The target is an Arm DNA-binding domain-containing protein from Bacteroidaceae.

Target sequence: MKSTFSVIYYLKRQVVKKDGTVPVMGRITVDGSQTQFSCKLTVDPKLWDTKGGRVTGRSTAALETNRMLDKMRVRINKHYQEIMERDNS

Starting minibinder sequence: DEREARRLRRRIYRLARPYLAKASRRARRRFYRTVRRAPLPQIELFLLALLAIPPGDQDAFESIFRQ

Predicted starting complex, target first:
Amino acid sequence: MKSTFSVIYYLKRQVVKKDGTVPVMGRITVDGSQTQFSCKLTVDPKLWDTKGGRVTGRSTAALETNRMLDKMRVRINKHYQEIMERDNS
Amino acid sequence: DEREARRLRRRIYRLARPYLAKASRRARRRFYRTVRRAPLPQIELFLLALLAIPPGDQDAFESIFRQ
Repeated sequence: MKSTFSVIYYLKRQVVKKDGTVPVMGRITVDGSQTQFSCKLTVDPKLWDTKGGRVTGRSTAALETNRMLDKMRVRINKHYQEIMERDNS
Repeated sequence: DEREARRLRRRIYRLARPYLAKASRRARRRFYRTVRRAPLPQIELFLLALLAIPPGDQDAFESIFRQ
């Protein structure tokens, strides 16, 4: 394995919307380099599990938000594997 | 690998085209300079982030290259 790779989700707590929700950001790290992007999602910060990178609770909004984050992580992992396969060939 | 970097840059340009059409002249110039100068690991990161954002989300796109 010639690179490290991670995807995490975190809150941009510096920005609080009028309804009290906070934007979710994604961070991708490869070999000590990183970039971040907006997930274009907002969450109730009181419901955010920082270690898990997900929303707690069973509301429809929480479940849908977590589903979108999971789908995004799967898509990123898939693309990373595709890139690494080409680098190794 | 310069060949792999060029290949990935072309993918980035293709994916970025609709966003660049809406971007200011300054934002477009910054995008091209950033992508052209980036080493392979950073190009990989840009491509992954670009594929991760919601399709058509101009603000999400610009967030990748504002750094």

All structures and binding outcomes described here are computed predictions, not measurements.

The first mutant has arginine in place of the binder's Ala49, in helix 3, and its predicted binding is weaker than that of the starting design. Neither version settles into a reliable position on the target, so the loss cannot be traced to any contact. The starting sequence remains the working design.

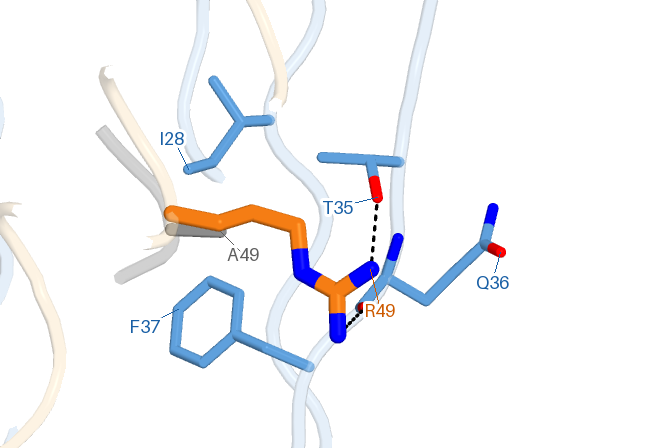
Arginine in place of Ala49 near target Ile28, Thr35, Gln36 and Phe37, with the old side chain gray, the new one orange and target residues blue. The close-ups each come from a single predicted structure, whose polar contacts are dashed; the text follows the consensus of the predictions, so the two can differ.

Histidine in place of Gln67, at the binder's C-terminus, leaves predicted binding about the same. One polar side chain replaces another, and the binder's placement is uncertain with either. The mutation is not kept.

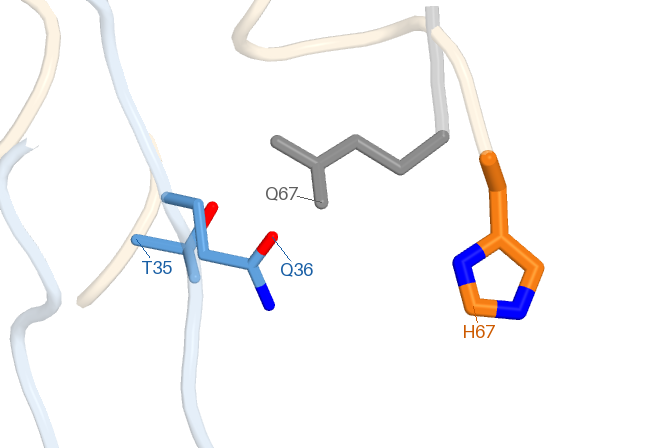
Histidine in place of Gln67, shown with target Thr35 and Gln36.

With phenylalanine in place of Leu8, in binder helix 1, predicted binding is essentially unchanged. The larger, aromatic side chain does not produce a well-defined complex, and leucine stays.

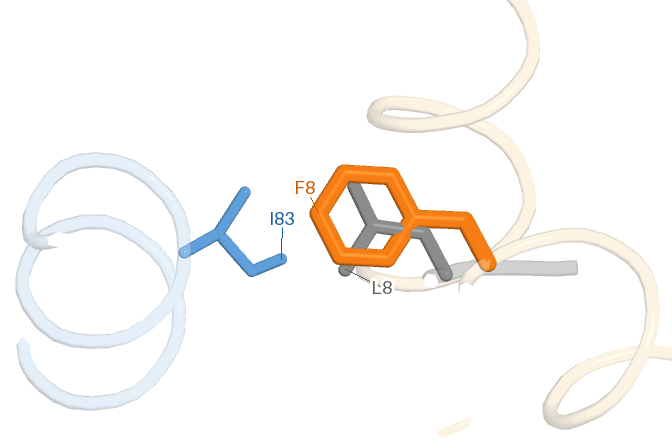
Phenylalanine in place of Leu8, shown with target Ile83.

Valine in place of Ala52, in helix 3, also has little effect on predicted binding. The alanine version has no dependable contacts, whereas valine is modelled against the target's Phe37 and Ile76. These nonpolar partners suit valine, but the contacts bring no clear gain, and alanine is retained.

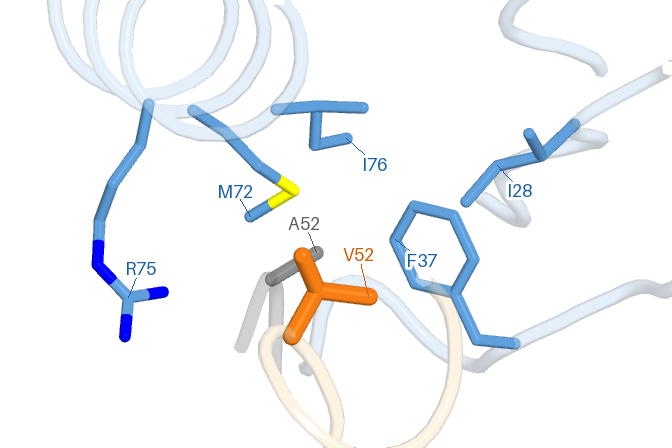
Valine in place of Ala52, shown with target Ile28, Phe37, Met72, Arg75 and Ile76.

Predicted binding holds level with isoleucine in place of Leu47, in the same helix. The mutation alters branching while preserving size and hydrophobicity, and the binding mode remains unresolved. It is set aside.

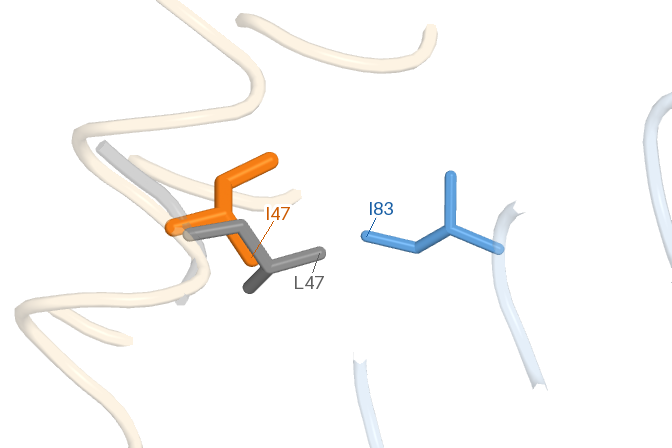
Isoleucine in place of Leu47, shown with target Ile83.

Aspartate in place of Glu4 makes no appreciable difference to predicted binding. This helix 1 side chain becomes shorter but keeps its negative charge, and neither form yields a trustworthy complex. The working design is unchanged.

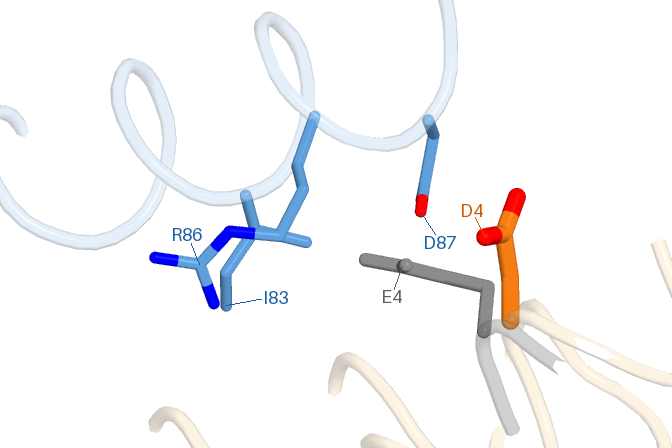
Aspartate in place of Glu4, shown with target Ile83, Arg86 and Asp87.

Aspartate in place of Leu51, in helix 3, is predicted to diminish binding. There is no reliable pose from which to read a cause, although exchanging a hydrophobic, helix-favoring residue for a charged one that forms helices poorly could contribute. Leucine is kept.

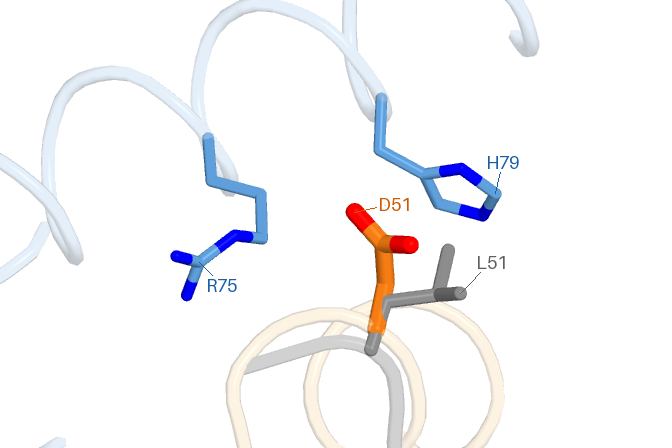
Aspartate in place of Leu51, shown with target Arg75 and His79.

A mutant with glutamate in place of Pro54 is predicted to bind about as well as the working design. The loop after helix 3 gains a charge and loses proline's backbone constraint, yet the binder still has no definite position. The mutation is dropped.

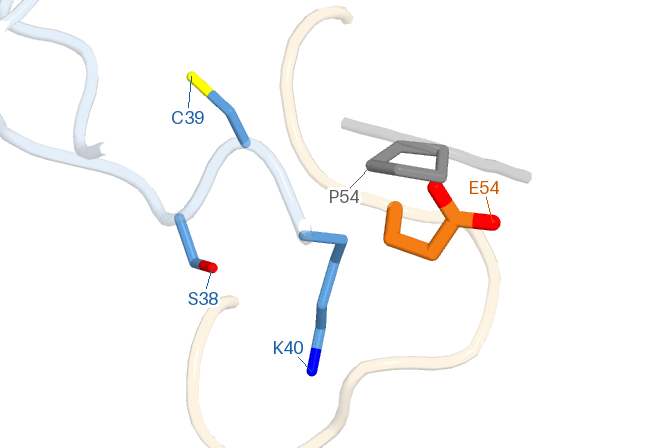
Glutamate in place of Pro54, shown with target Ser38, Cys39 and Lys40.

With tryptophan in place of Glu4, predicted binding is again little changed. No contacts can be assigned to the glutamate, while the broad tryptophan ring lies against the target's Ile83 and Arg86. This packing offers no evident advantage, so glutamate stays.

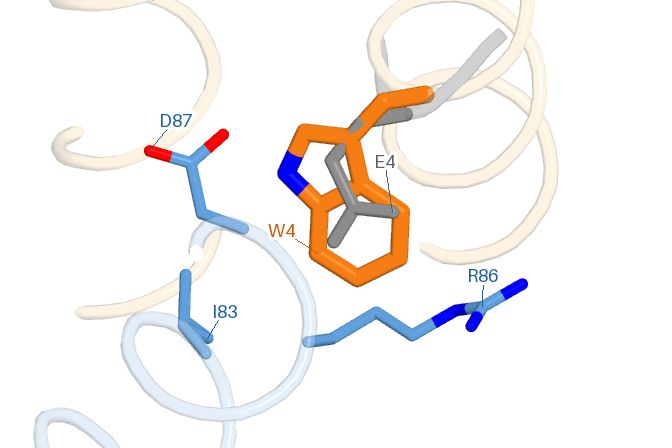
Tryptophan in place of Glu4, shown with target Ile83, Arg86 and Asp87.

Valine in place of Glu44, in helix 3, is predicted to boost binding. The previously unsettled binder now adopts a defined pose, with Val44 against Val30 on a target strand and Tyr80 and Met84 on a target helix. This largely nonpolar patch probably accepts valine more readily than a carboxylate, which is costly to remove from water. The mutant becomes the working design.

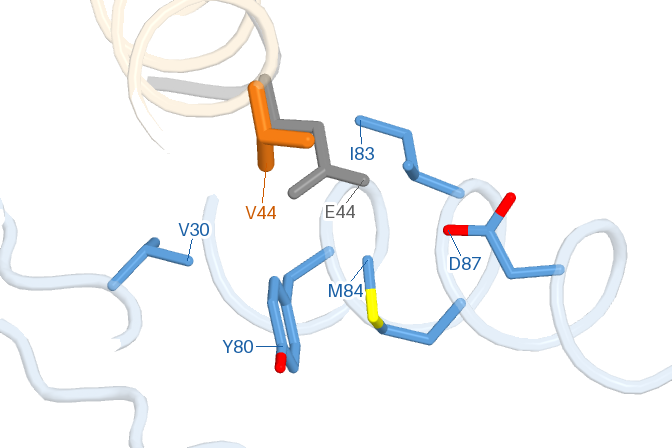
Valine in place of Glu44, shown with target Val30, Tyr80, Ile83, Met84 and Asp87.

Predicted binding is weaker with lysine in place of the new Val44. Lysine rests against the target's Ile83 and gives up the contacts with Val30, Tyr80 and Met84. Since valine outperforms both glutamate and lysine, the site appears to prefer a compact nonpolar group to a charge of either sign. Val44 is retained.

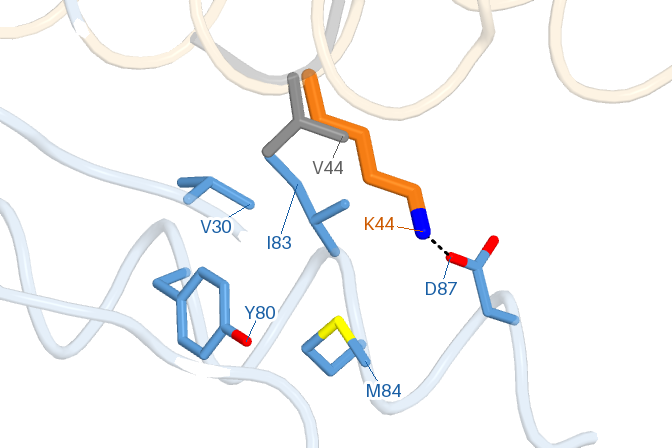
Lysine in place of Val44, shown with target Val30, Tyr80, Ile83, Met84 and Asp87.

Aspartate in place of Leu48, one helical turn further along, makes predicted binding much weaker. Leucine sits among the target's Ile28, His79, Tyr80 and Ile83, whereas the aspartate mutant loses its defined pose altogether. The likely cause is the penalty for burying a charge in this mostly hydrophobic pocket. The mutation is rejected.

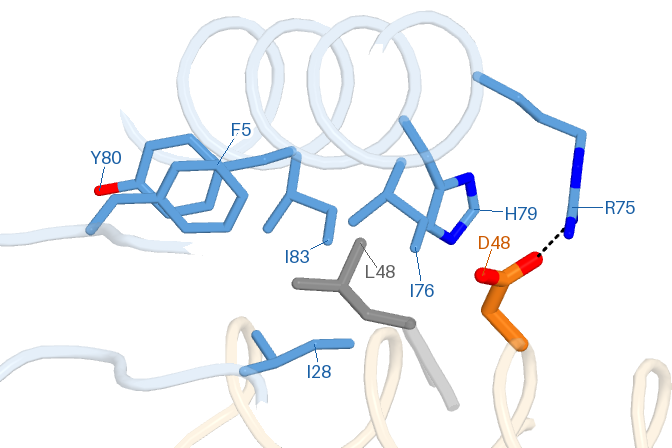
Aspartate in place of Leu48, shown with target Phe5, Ile28, Arg75, Ile76, His79, Tyr80 and Ile83.

With phenylalanine in place of Ser63, in binder helix 4, predicted binding is stronger. Serine makes no consistent contact, but the aromatic ring reaches Met25 and Gln36 on the target's strands, and the binder's Gln67 gains a hydrogen bond to the Gln36 backbone. These additions seem to outweigh the loss of packing by binder Glu4 on target Asp87 and by binder Val44 on target Met84. Phe63 joins Val44 in the working design.

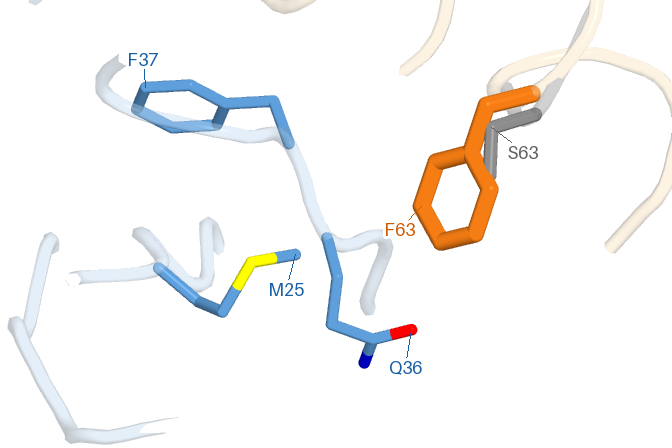
Phenylalanine in place of Ser63, shown with target Met25, Gln36 and Phe37.

Valine in place of Leu48 leaves predicted binding roughly where it was. The shorter side chain still meets the target's Ile28 and Tyr80 but no longer reaches Phe5, His79 or Ile83. Elsewhere, binder Val44 regains contact with target Val30, while binder Leu45 and Ala52 separate from target Thr29 and Phe37, respectively. The pocket apparently need not be completely filled, but without a gain, leucine stays.

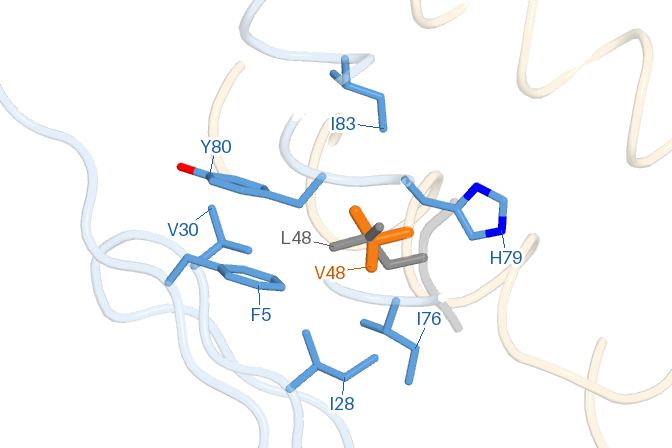
Valine in place of Leu48, shown with target Phe5, Ile28, Val30, Ile76, His79, Tyr80 and Ile83.

Threonine in place of Ala60, in helix 4, is predicted to diminish binding. Alanine only grazes the target's Lys40, whereas threonine presses against Phe37. Although binder Val44 picks up target Val30, Phe63 loses target Met25, and Gln67 loses its hydrogen bonds to target Thr35 and the Gln36 backbone. The branched side chain may push helix 4 out of position, and it is not carried forward.

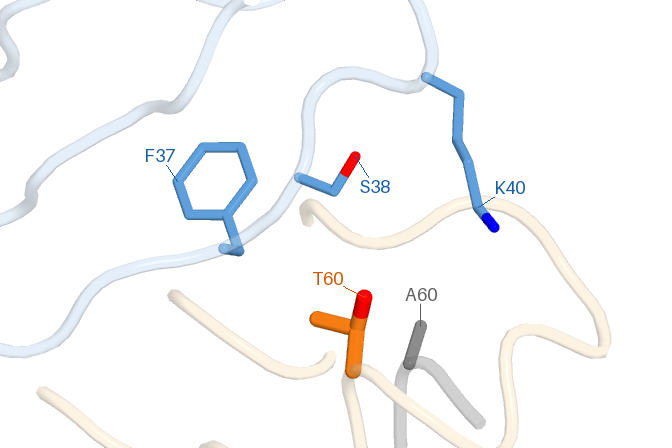
Threonine in place of Ala60, shown with target Phe37, Ser38 and Lys40.

Predicted binding stays about the same with threonine in place of Leu48. Of leucine's partners on the target, only Tyr80 remains. The binder's Gln42 and Val44 gain contacts with target Ser33 and Val30, while its Leu45, Ala52 and Pro54 lose those with Thr29, Phe37 and Lys40, respectively. Tolerance of both valine and threonine suggests that aspartate suffers more from its charge than its size, although it was tested before Phe63 was added. The working design keeps Leu48.

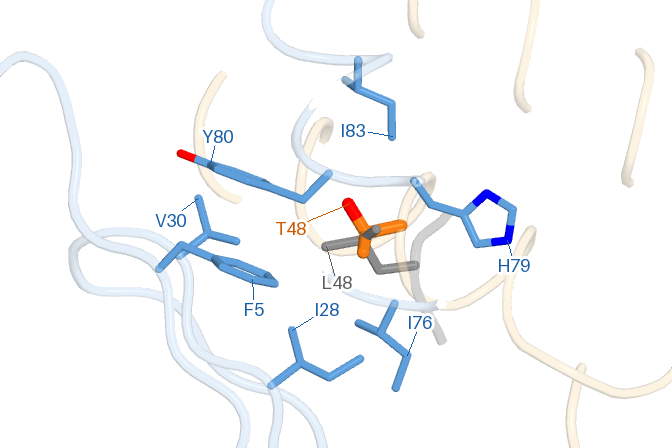
Threonine in place of Leu48, shown with target Phe5, Ile28, Val30, Ile76, His79, Tyr80 and Ile83.

Aspartate in place of Ala52 gives weaker predicted binding. Alanine lies against the target's Phe37 and Ile76, and its backbone hydrogen-bonds to Arg75. Aspartate keeps Ile76 and forms a salt bridge with Arg75, but loses Phe37 and the backbone bond. The ion pair probably does not repay the cost of a charge on this nonpolar surface, where valine was tolerated earlier. Ala52 remains.

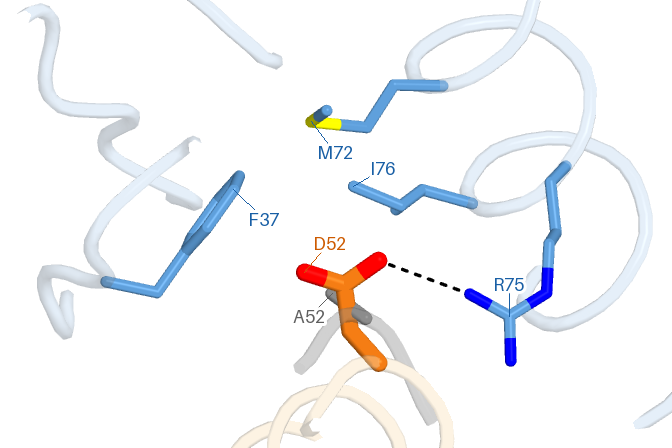
Aspartate in place of Ala52, shown with target Phe37, Met72, Arg75 and Ile76.

With alanine in place of Leu45, in helix 3, predicted binding is much stronger. Leucine touches the target's Ile28, Thr29, Val30, Ser33, Gln34 and Thr35, whereas alanine touches only Thr35. Nearby, however, binder Pro41 now meets target Val30, and binder Gln42 packs against target Ser33 and hydrogen-bonds to the Gln34 backbone. Leucine may have acted as a wedge, holding the start of the helix away from these strands. The mutation is kept.

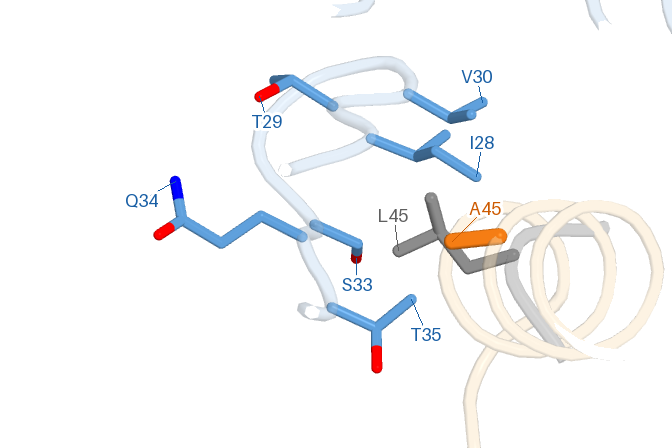
Alanine in place of Leu45, shown with target Ile28, Thr29, Val30, Ser33, Gln34 and Thr35.

This mutant, combining Val44, Ala45 and Phe63, is the best design overall. Its modelled interface is well defined, and its predicted binding is much stronger than that of the starting design.

Final sequence: DEREARRLRRRIYRLARPYLAKASRRARRRFYRTVRRAPLPQIVAFLLALLAIPPGDQDAFEFIFRQ

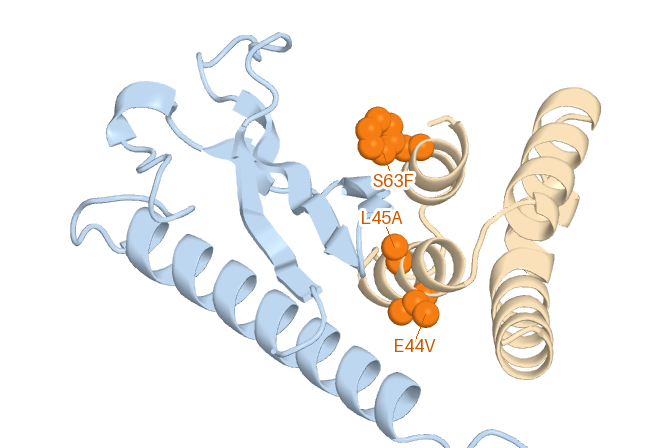
The final complex, with the target pale blue, the binder pale orange and side chains that differ from the start as orange spheres.

For this target, the predictions favor a binder helix with a largely nonpolar face, laid between the target's strands and its Arg75 to Ile83 helical segment. Binder position 44 favors a compact hydrophobic residue against target Val30, Tyr80 and Ile83. Position 48 accepts leucine, valine or threonine in the adjoining pocket, and alanine suits position 52 beside target Phe37 and Ile76. Position 45 favors a small side chain, which appears to let binder Pro41 and Gln42 approach the strands. On helix 4, phenylalanine at position 63 extends the interface over target Met25, Gln36 and Phe37.

The predictions disfavor charged side chains at binder positions 44, 48 and 52, even where a salt bridge can form, and added bulk at positions 45 and 60. Arginine at 49 and aspartate at 51 also look unfavorable, though both were tested before a stable pose emerged. The modelled charge pairing that the best design does contain lies in a loop, between binder Asp57 and target Lys40, outside the hydrophobic center of the interface.